# Side-chain preferences of a nanobody against a SpoVG family protein

The target is a bacterial SpoVG family protein.

Target sequence: MKVSVKANKLEASSNNVQGLCTVTFGDAFAVKNISIVESKKGGNFVSMPSFKTKTVDEEGNPIFKDIAFPITKEFREKLFAKIMESYESGEAVEFEWE

Starting nanobody (VHH), numbered sequentially along the chain: QVQLVEYGGGSVQAGGYLRLSCVASGSLSNLFVTGWYRQAPGKERELVASISNFGQTNYADSVKGRFTISRDNAKNTVYLQMNSLKPEDTAVYYCAAEGRPPTNVDYWGQGTQVTVSS

This is the structural model for those sequences.
């Protein structure tokens, strides 16, 4: 299955978002609003689309749910490496996943 | 509020190893990034290593190849494996975390002392 990745650098952001990424599967299905975020704790990291639920845990902390995300470790590592590659180069990248 | 508690600090001779643990009071999946900072006497606090909620890692150049950060979501714990320790690694090590975007709330632990003697 062909996986296409394109990340675009953002010029300015009020919330440390450095880039936005779209991933397309088999030229048929796309996940948008994948972001590259500069952490306050250092480093740029991929943030998958998520939302804050109305519920809290036993400590009163917000609970978040991911909307779209890589399930397996092997695919996650490959996908995120390609997202960062596209972000750094500014070019689309593609790979095959079985 | 998320609370972070560090474990595993102590004294070791140069060339030795230590493993630090940071236990979070809430689910690690509700944090964006968790990491380790250190501060030696008279120096600024510096990043050592960080790990995202999806396992991406970042390391300071001074520790690359010697330290490994990892996480265990079932235990709500982030680990720092410190190998080939040097006297310059002597510092108070702090666990720190950043909440999910857009608020990115900061959380800090109380710190644990690591001492590396020659």
């Amino acid at each position: 299955m062909k996986v296409s990745v394109k990340a675009n650098k953002l010029e300015a952001s009020s919330n440390n978002v450095q880039g936005l990424c779209t991933v397309t599967f088999g030229d048929a299905f796309a996940v948008k609003n994948i972001s590259i975020v500069e952490s306050k704790k250092g480093g740029n990291f991929v943030s998958m689309p998520s939302f804050k639920t109305k519920t809290v845990d036993e400590e009163g902390n917000p609970i978040f749910k991911d909307i779209a995300f890589p399930i397996t470790k092997e695919f996650r590592e490959k996908l995120f490496a390609k997202i960062m590659e596209s972000y750094e180069s500014g070019e689309a990248v593609e790979f095959e996943w079985e | 509020q998320v609370q972070l508690v560090e474990y595993g600090g102590g004294s070791v001779q140069a060339g030795g190893y230590l493993r630090l643990s940071c236990v979070a009071s809430g689910s690690l999946s509700n944090l964006f990034v968790t990491g380790w900072y250190r501060q030696a006497p008279g120096k600024e606090r510096e990043l050592v290593a960080s790990i995202s909620n999806f396992g991406q890692t970042n390391y300071a150049d001074s520790v690359k190849g010697r330290f490994t950060i990892s996480r265990d979501n079932a235990k709500n714990t982030v680990y720092l494996q410190m190998n080939s320790l040097k006297p310059e690694d002597t510092a108070v090590y702090y666990c720190a975390a950043e909440g999910r975007p857009p608020t990115n709330v900061d959380y800090w632990g109380q710190g644990t002392q690591v001492t590396v003697s020659s």

All structures and outcomes described here are computational predictions, and none has been checked by experiment.

## CDR1 and CDR3 along the target's strands

The first variant, Val33Leu+Pro101Asn, falls far behind the starting design in the prediction. Val33 of CDR1 originally rests against target Ser39 and Phe45, while Pro101 of CDR3 only grazes target Ser47 and Phe64. The variant cannot be placed reliably on the target. Leucine may crowd the strand, or removing proline may loosen the loop, but the two effects cannot be separated.

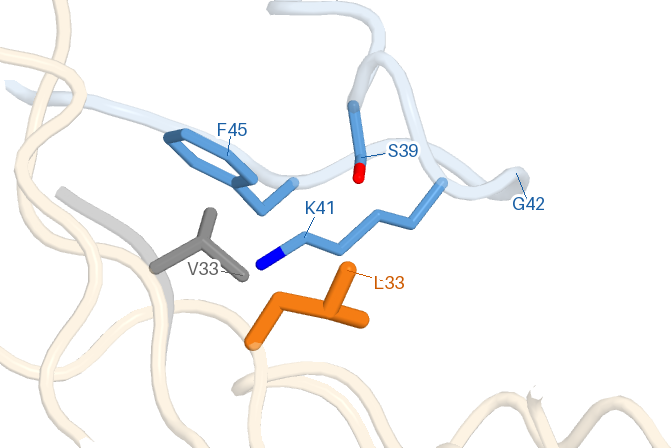
Val33Leu beside target Ser39, Lys41, Gly42 and Phe45, with the old side chain gray, the new one orange and target residues blue. Dashes in these pictures mark polar contacts in a single prediction; the discussion ignores those that don't recur across predictions.

Ala96Thr+Asn104Leu, both in CDR3, comes out far ahead in the prediction and becomes the incumbent. Ala96 merely lies against target Lys41, whereas threonine keeps that contact and adds a hydrogen bond. Asn104 touches target Lys40 and bonds to it through the binder's backbone; leucine turns to target Asn16 instead. Nearby, binder Pro101 settles against target Val37. A polar partner for the lysine and added nonpolar packing are both plausible contributors.

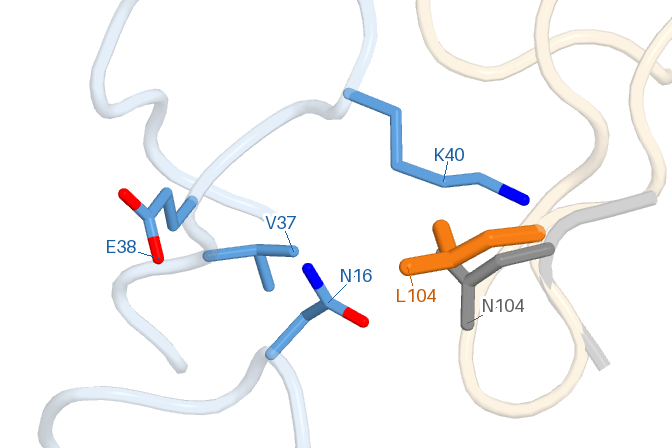
Asn104Leu near target Asn16, Val37, Glu38 and Lys40.

## CDR2 position 54 and the surface around target Phe64

With Phe54Trp, predicted affinity rises, and the mutation is carried forward. This CDR2 residue sits among target Met48, Phe69, Arg76 and Phe80, where a helix meets neighboring loops, and its backbone hydrogen-bonds to Arg76. Tryptophan preserves all of this and also reaches target Asp66, which phenylalanine touches in the starting design but not in the incumbent. The larger ring probably fills this mostly hydrophobic pocket more completely.

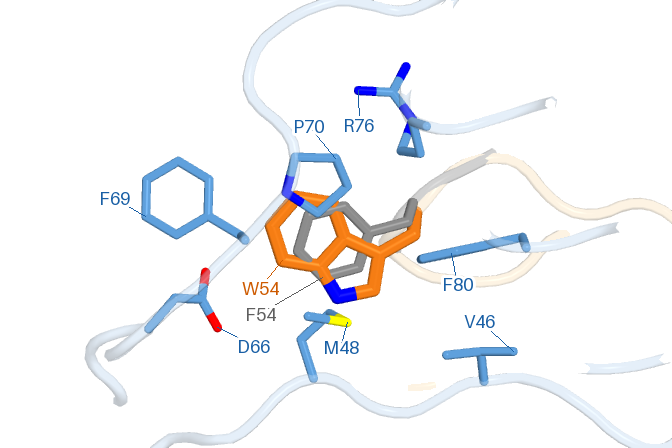
Phe54Trp among target Met48, Asp66, Phe69, Arg76 and Phe80.

Phe32Tyr+Arg100Leu is predicted to be severely damaging. In the incumbent, Phe32 of CDR1 covers target Val37, Phe45 and Ser47. Arg100 of CDR3 lies against target Phe64, hydrogen-bonds to target Ser50 and forms a salt bridge with target Asp66. No dependable binding mode emerges for the variant. Leucine can supply neither polar interaction, and the tyrosine hydroxyl may fit poorly against the strands, although either change could be responsible.

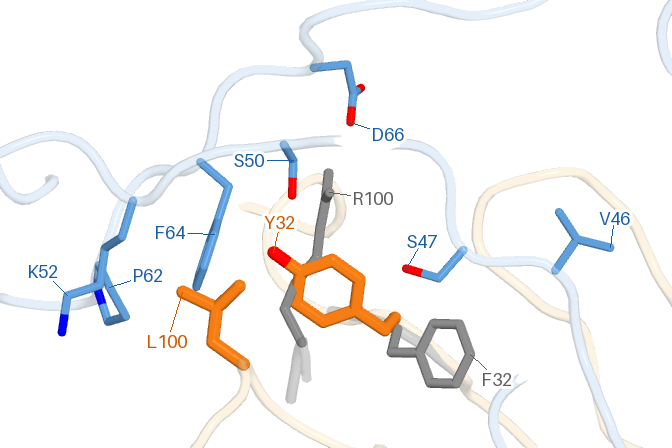
Phe32Tyr+Arg100Leu laid onto the earlier design's pose, near target Ser47, Ser50, Phe64 and Asp66.

Trp54Leu underperforms the incumbent by a wide margin in silico. Leucine retains target Met48 and Phe80 and the backbone bond to Arg76, but gives up the packing against Asp66, Phe69 and Arg76. Binder Arg100 also loses its bond to target Ser50. The order of tryptophan, then phenylalanine, then leucine suggests that the pocket rewards a broad aromatic surface, and that hydrophobicity alone is insufficient.

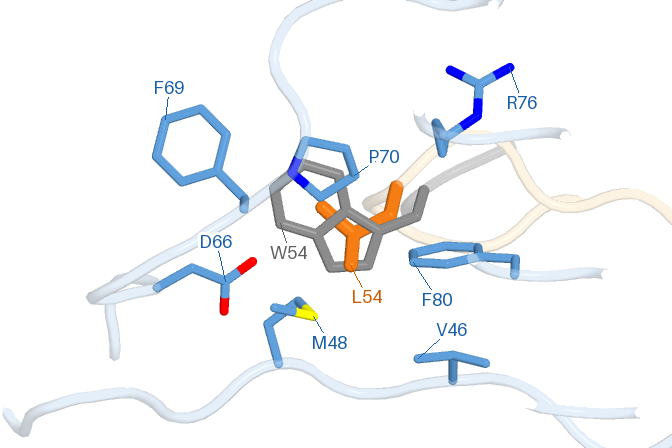
Trp54Leu among target Met48, Asp66, Phe69, Arg76 and Phe80.

Predicted affinity falls with Arg100Lys+Leu104Lys. Lys100 keeps the positive charge, yet only brushes target Phe64 and Asp66, without the salt bridge or the bond to target Ser50. Arginine's longer reach and flat guanidinium group may be what spans these partners. Leu104, which in the current model touches target Asn16 and Val37, gives way to a lysine lying against target Lys40, with the backbone bond to that residue retained. The neighboring like charges could add to the cost.

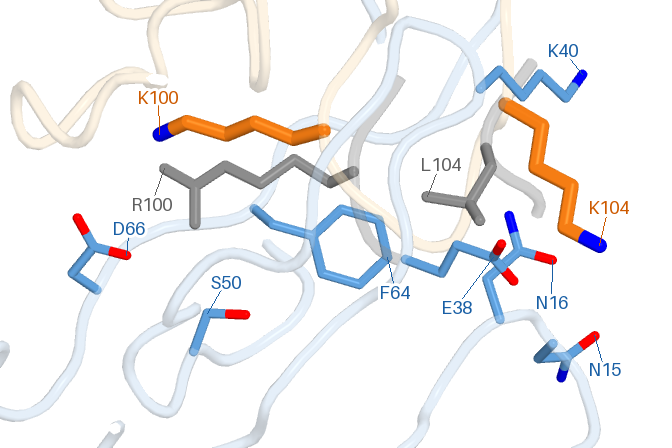
Leu104Lys and Arg100Lys near target Asn16, Lys40, Ser50, Phe64 and Asp66.

## The strand face around target Phe45 and the lysine loop

Val33Phe+Gln56Asp comes out far behind in the prediction. The incumbent's Val33 fits against target Ser39, Lys41 and Phe45, while Gln56 of CDR2 touches target Phe45, Val46 and Phe80 and hydrogen-bonds to the Val46 backbone. The variant's position on the target is uncertain. Phenylalanine may be too bulky for the valine site, and aspartate would bring a shorter, charged side chain to a largely nonpolar patch.

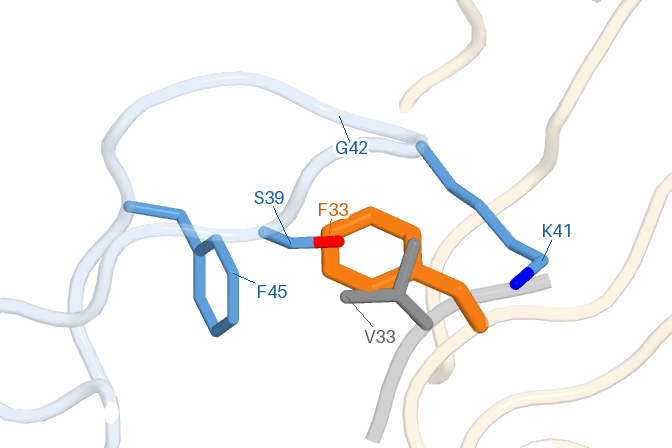
Val33Phe beside target Ser39, Lys41, Gly42 and Phe45.

For Phe32Asn+Leu104Val, the drop in predicted affinity is large. Asn32 skims target Val37 and Ser47 and no longer meets Phe45. Val104 makes no persistent target contact, whereas leucine reaches Asn16 and Val37 and bonds to Lys40 through its backbone. Both mutations shorten a side chain that covers target Val37, so the variant probably leaves this face underpacked.

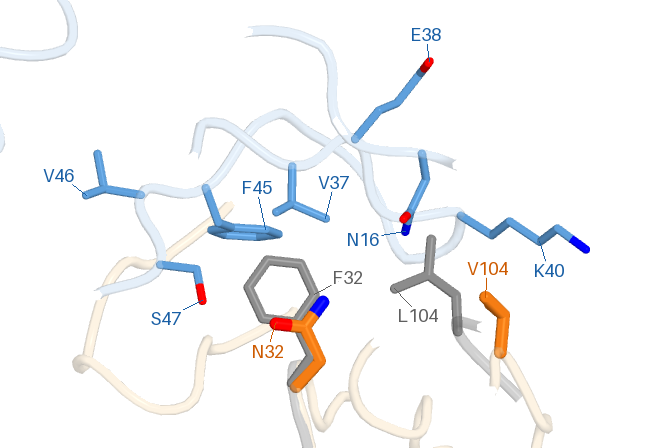
Phe32Asn and Leu104Val near target Asn16, Val37, Lys40, Phe45 and Ser47.

Glu98Ser+Arg100Gly is predicted to be highly damaging. Glu98 of CDR3 runs along target Ser39, Lys40 and Lys41, hydrogen-bonding to Ser39 and the Lys40 backbone. Serine is probably too short to do the same, and glycine removes the side chain that pairs with target Asp66 while making the loop more flexible. The model finds no trustworthy arrangement of the complex, and the share of each mutation is unknown.

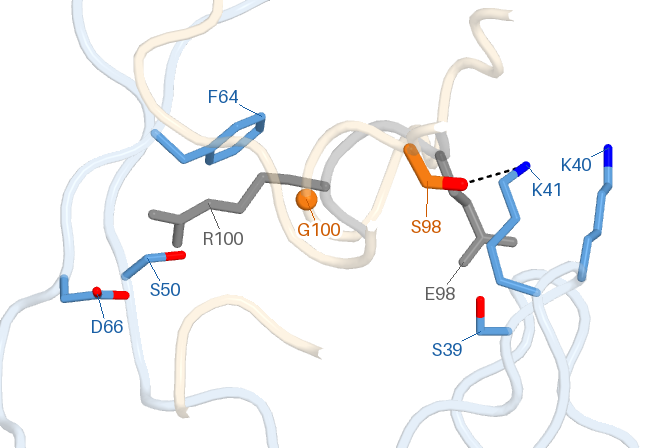
Glu98Ser and Arg100Gly near target Ser39, Lys40, Lys41, Ser50, Phe64 and Asp66.

Phe32Arg, on its own, greatly underperforms in silico. Arginine still touches target Val37 but loses Phe45 and Ser47, and binder Pro101 comes away from Val37. Because no other mutation accompanies it, this is direct evidence that position 32 matters. A flexible, charged chain appears to be a poor substitute for a flat ring on this uncharged surface.

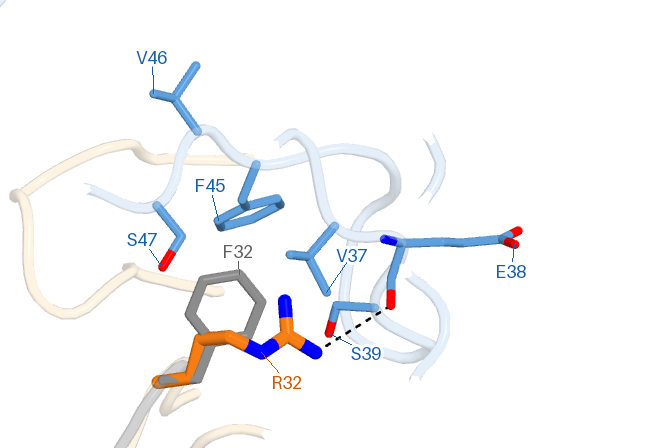
Phe32Arg beside target Val37, Ser39, Phe45 and Ser47.

Thr96Asp comes out behind the incumbent in the prediction. Aspartate stays against target Lys41 and replaces threonine's hydrogen bond with a salt bridge, while binder Val33 loses contact with that lysine. The new ion pair looks attractive, so the contacts alone do not explain the result. Binder Glu98 and Asp106 already flank Lys41, and another carboxylate may cost more in repulsion and desolvation than it returns.

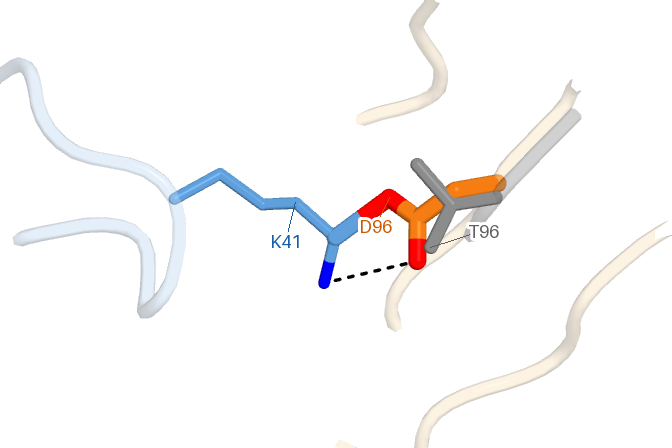
Thr96Asp beside target Lys41.

Gln56Trp lowers predicted affinity. Tryptophan keeps target Phe45 and Phe80 and extends to Ala81 on the helix, but it loses both the contact with Val46 and the hydrogen bond to that residue's backbone. Additional aromatic surface apparently does not compensate for glutamine's polar link to the strand.

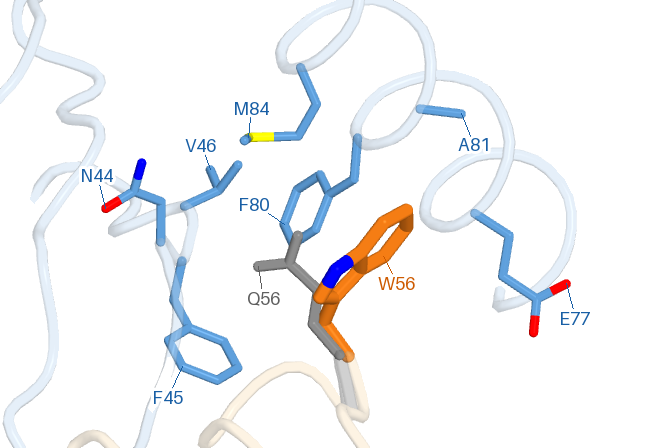
Gln56Trp among target Phe45, Val46, Phe80 and Ala81.

The variant Phe32Glu+Thr96Gln is predicted to be strongly damaging. Glu32 touches target Phe45 and hydrogen-bonds to Ser47, but leaves Val37. Gln96 still bonds to target Lys41 without packing against it, and binder Val33 and Glu98 also lose their packing with that lysine. Both sites thus end up with hydrogen bonds but looser packing, which seems a poor exchange, although neither mutation is isolated.

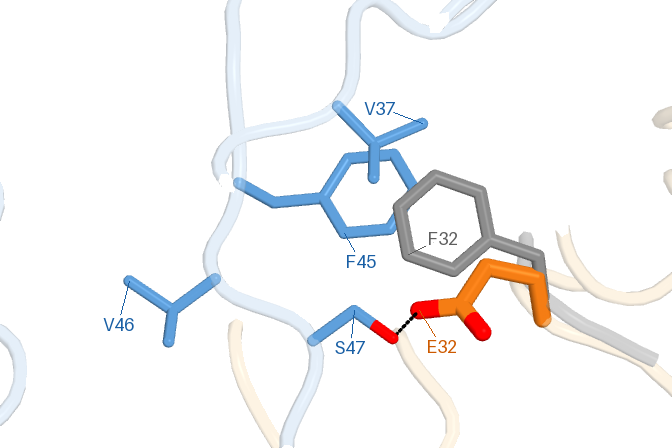
Phe32Glu beside target Val37, Phe45, Val46 and Ser47.

Ser50Tyr+Arg100Asn falls far behind in the prediction. The binder's Ser50, in CDR2, hydrogen-bonds to the backbone of target Gly42; tyrosine loses this bond and makes only glancing contact with target Ser39 and Lys41. Asn100 scarcely reaches target Phe64 and reproduces neither of arginine's polar interactions. Binder Gln1 and Asn30 also lose their bonds to target Asn61 and Phe64, respectively, suggesting that the nanobody shifts as a whole.

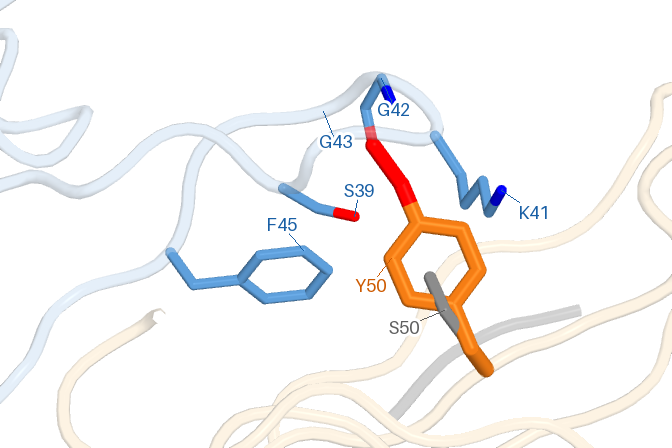
Ser50Tyr beside target Ser39, Lys41, Gly42 and Phe45.

Leu104Ile underperforms the incumbent in silico. Isoleucine lies against target Lys40, without leucine's contacts to Asn16 and Val37 or its backbone bond to Lys40. Since the two residues are isomers, shape is the likely explanation: branching next to the backbone may keep isoleucine, like valine before it, from extending toward the strand.

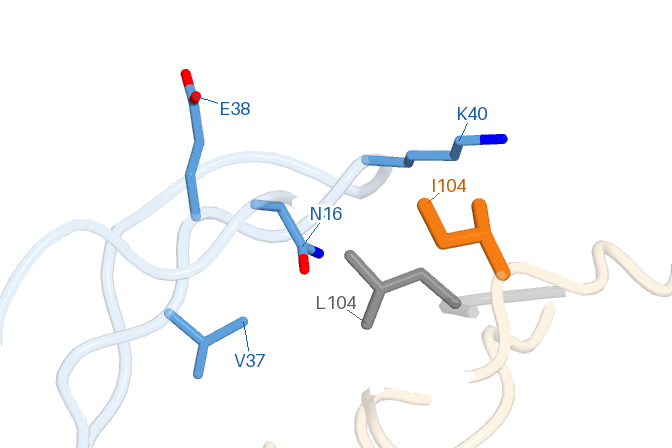
Leu104Ile near target Asn16, Val37, Glu38 and Lys40.

Predicted affinity also falls with Gln56Leu. Leucine maintains the contacts with target Phe45 and Phe80 but loses Val46 and cannot hydrogen-bond to its backbone. A large and a medium-sized hydrophobic replacement now share the same loss, which strengthens the inference that the glutamine amide is what suits this site.

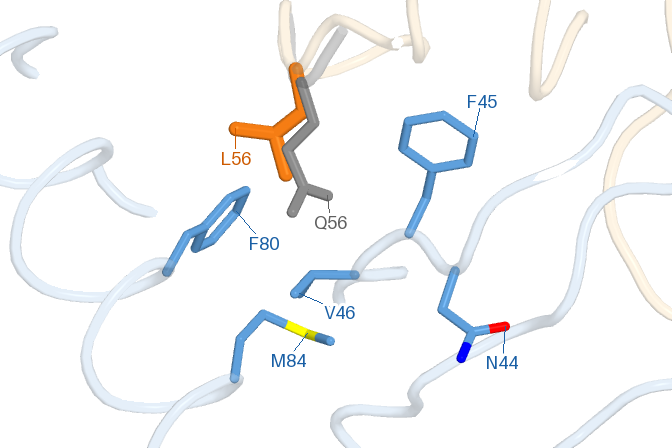
Gln56Leu among target Phe45, Val46, Phe80 and Met84.

## CDR1 and the rim of the interface

Gly26Tyr+Asn58Tyr outperforms the incumbent in silico and replaces it. Gly26 of CDR1 has only marginal contact with target Asp57, whereas tyrosine lies against target Asn61 and Pro62 and hydrogen-bonds to the Pro62 backbone. In CDR2, position 58 moves from target Phe45 to Gly42. Aromatic rings often sit well against proline and the exposed backbone at glycine, so either tyrosine could contribute. The gain comes even though binder Val33 and Tyr37 stop packing against target Lys41, which binder Leu47 and Ser50 now touch.

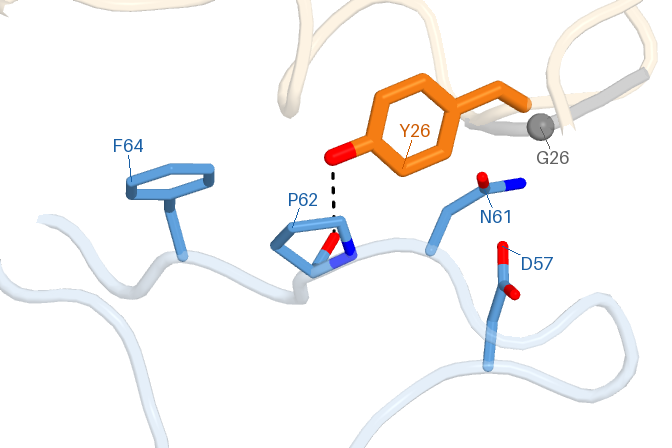
Gly26Tyr near target Asp57, Asn61, Pro62 and Phe64.

Asn30His+Leu104Asn comes out behind this new incumbent in the prediction. His30 in CDR1 preserves asparagine's packing and hydrogen bond to the backbone at target Phe64, and adds contact with Ile63. Asn104, a return to the starting residue, bonds to target Lys40 through its backbone but gives up Asn16 and Val37. The visible losses point toward position 104, though a cost from histidine cannot be excluded.

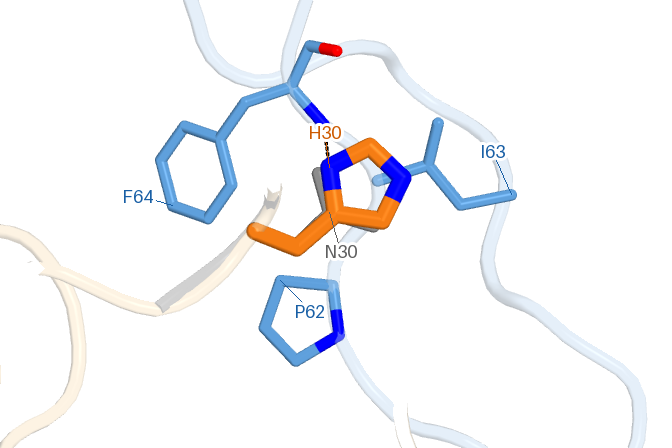
Asn30His beside target Pro62, Ile63 and Phe64.

Val33Ser is predicted to be damaging. Both residues touch target Phe45, and the variant even gains contacts elsewhere, including binder Phe32 with target Ser39, so the contact pattern offers no clear explanation. Serine may simply present less nonpolar surface to the ring, or support the CDR1 conformation less well.

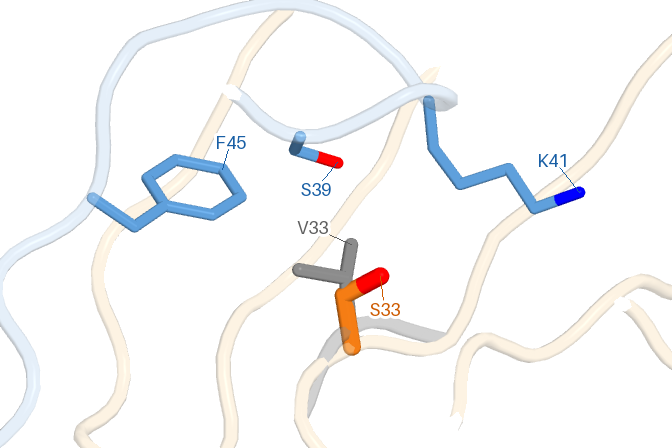
Val33Ser beside target Ser39, Lys41 and Phe45.

## What the target asks of a binder

The best design overall carries Gly26Tyr+Phe54Trp+Asn58Tyr+Ala96Thr+Asn104Leu. It comes out far ahead of the starting nanobody in the prediction, and its interface is modelled with confidence.

Final sequence: QVQLVEYGGGSVQAGGYLRLSCVASYSLSNLFVTGWYRQAPGKERELVASISNWGQTYYADSVKGRFTISRDNAKNTVYLQMNSLKPEDTAVYYCTAEGRPPTLVDYWGQGTQVTVSS

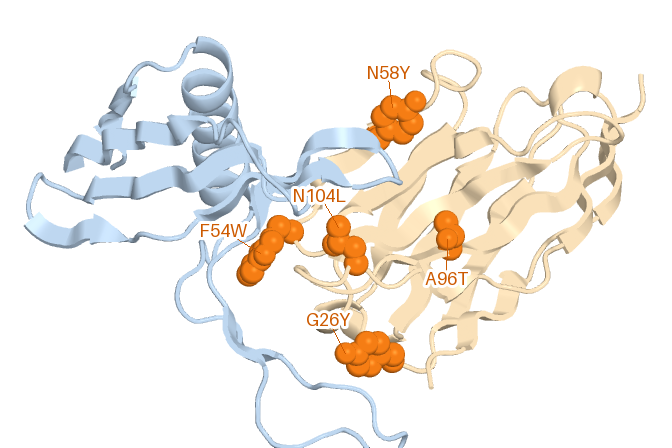
The whole final complex, with the target pale blue, the binder pale orange and the side chains that differ from the start as orange spheres.

The predictions favor aromatic anchors at binder positions 54 and 32. Tryptophan at 54 fills the pocket of target Met48, Phe69, Arg76 and Phe80, and phenylalanine at 32 covers target Val37, Phe45 and Ser47. Single mutations also support valine at 33 against target Phe45, glutamine at 56 for the target Val46 backbone, threonine at 96 beside target Lys41, and leucine at 104 toward target Asn16 and Val37.

Other preferences rest on paired mutations and are less certain. Every variant that replaces Arg100 underperforms in silico, consistent with a need for arginine at target Ser50, Phe64 and Asp66. The predictions likewise favor keeping Glu98 and the small binder Ser50 along target Ser39 to Gly42, and adding the tyrosine pair at 26 and 58.

The same predictions argue against an aliphatic residue at 54, charge at 32, hydrophobic replacements at 56, an extra acid at 96, branching near the backbone at 104, and serine or, more tentatively, bulkier residues at 33. Across these sites, the modelled target prefers close packing that preserves its backbone hydrogen bonds, and an added salt bridge or hydrogen bond does not by itself raise predicted affinity.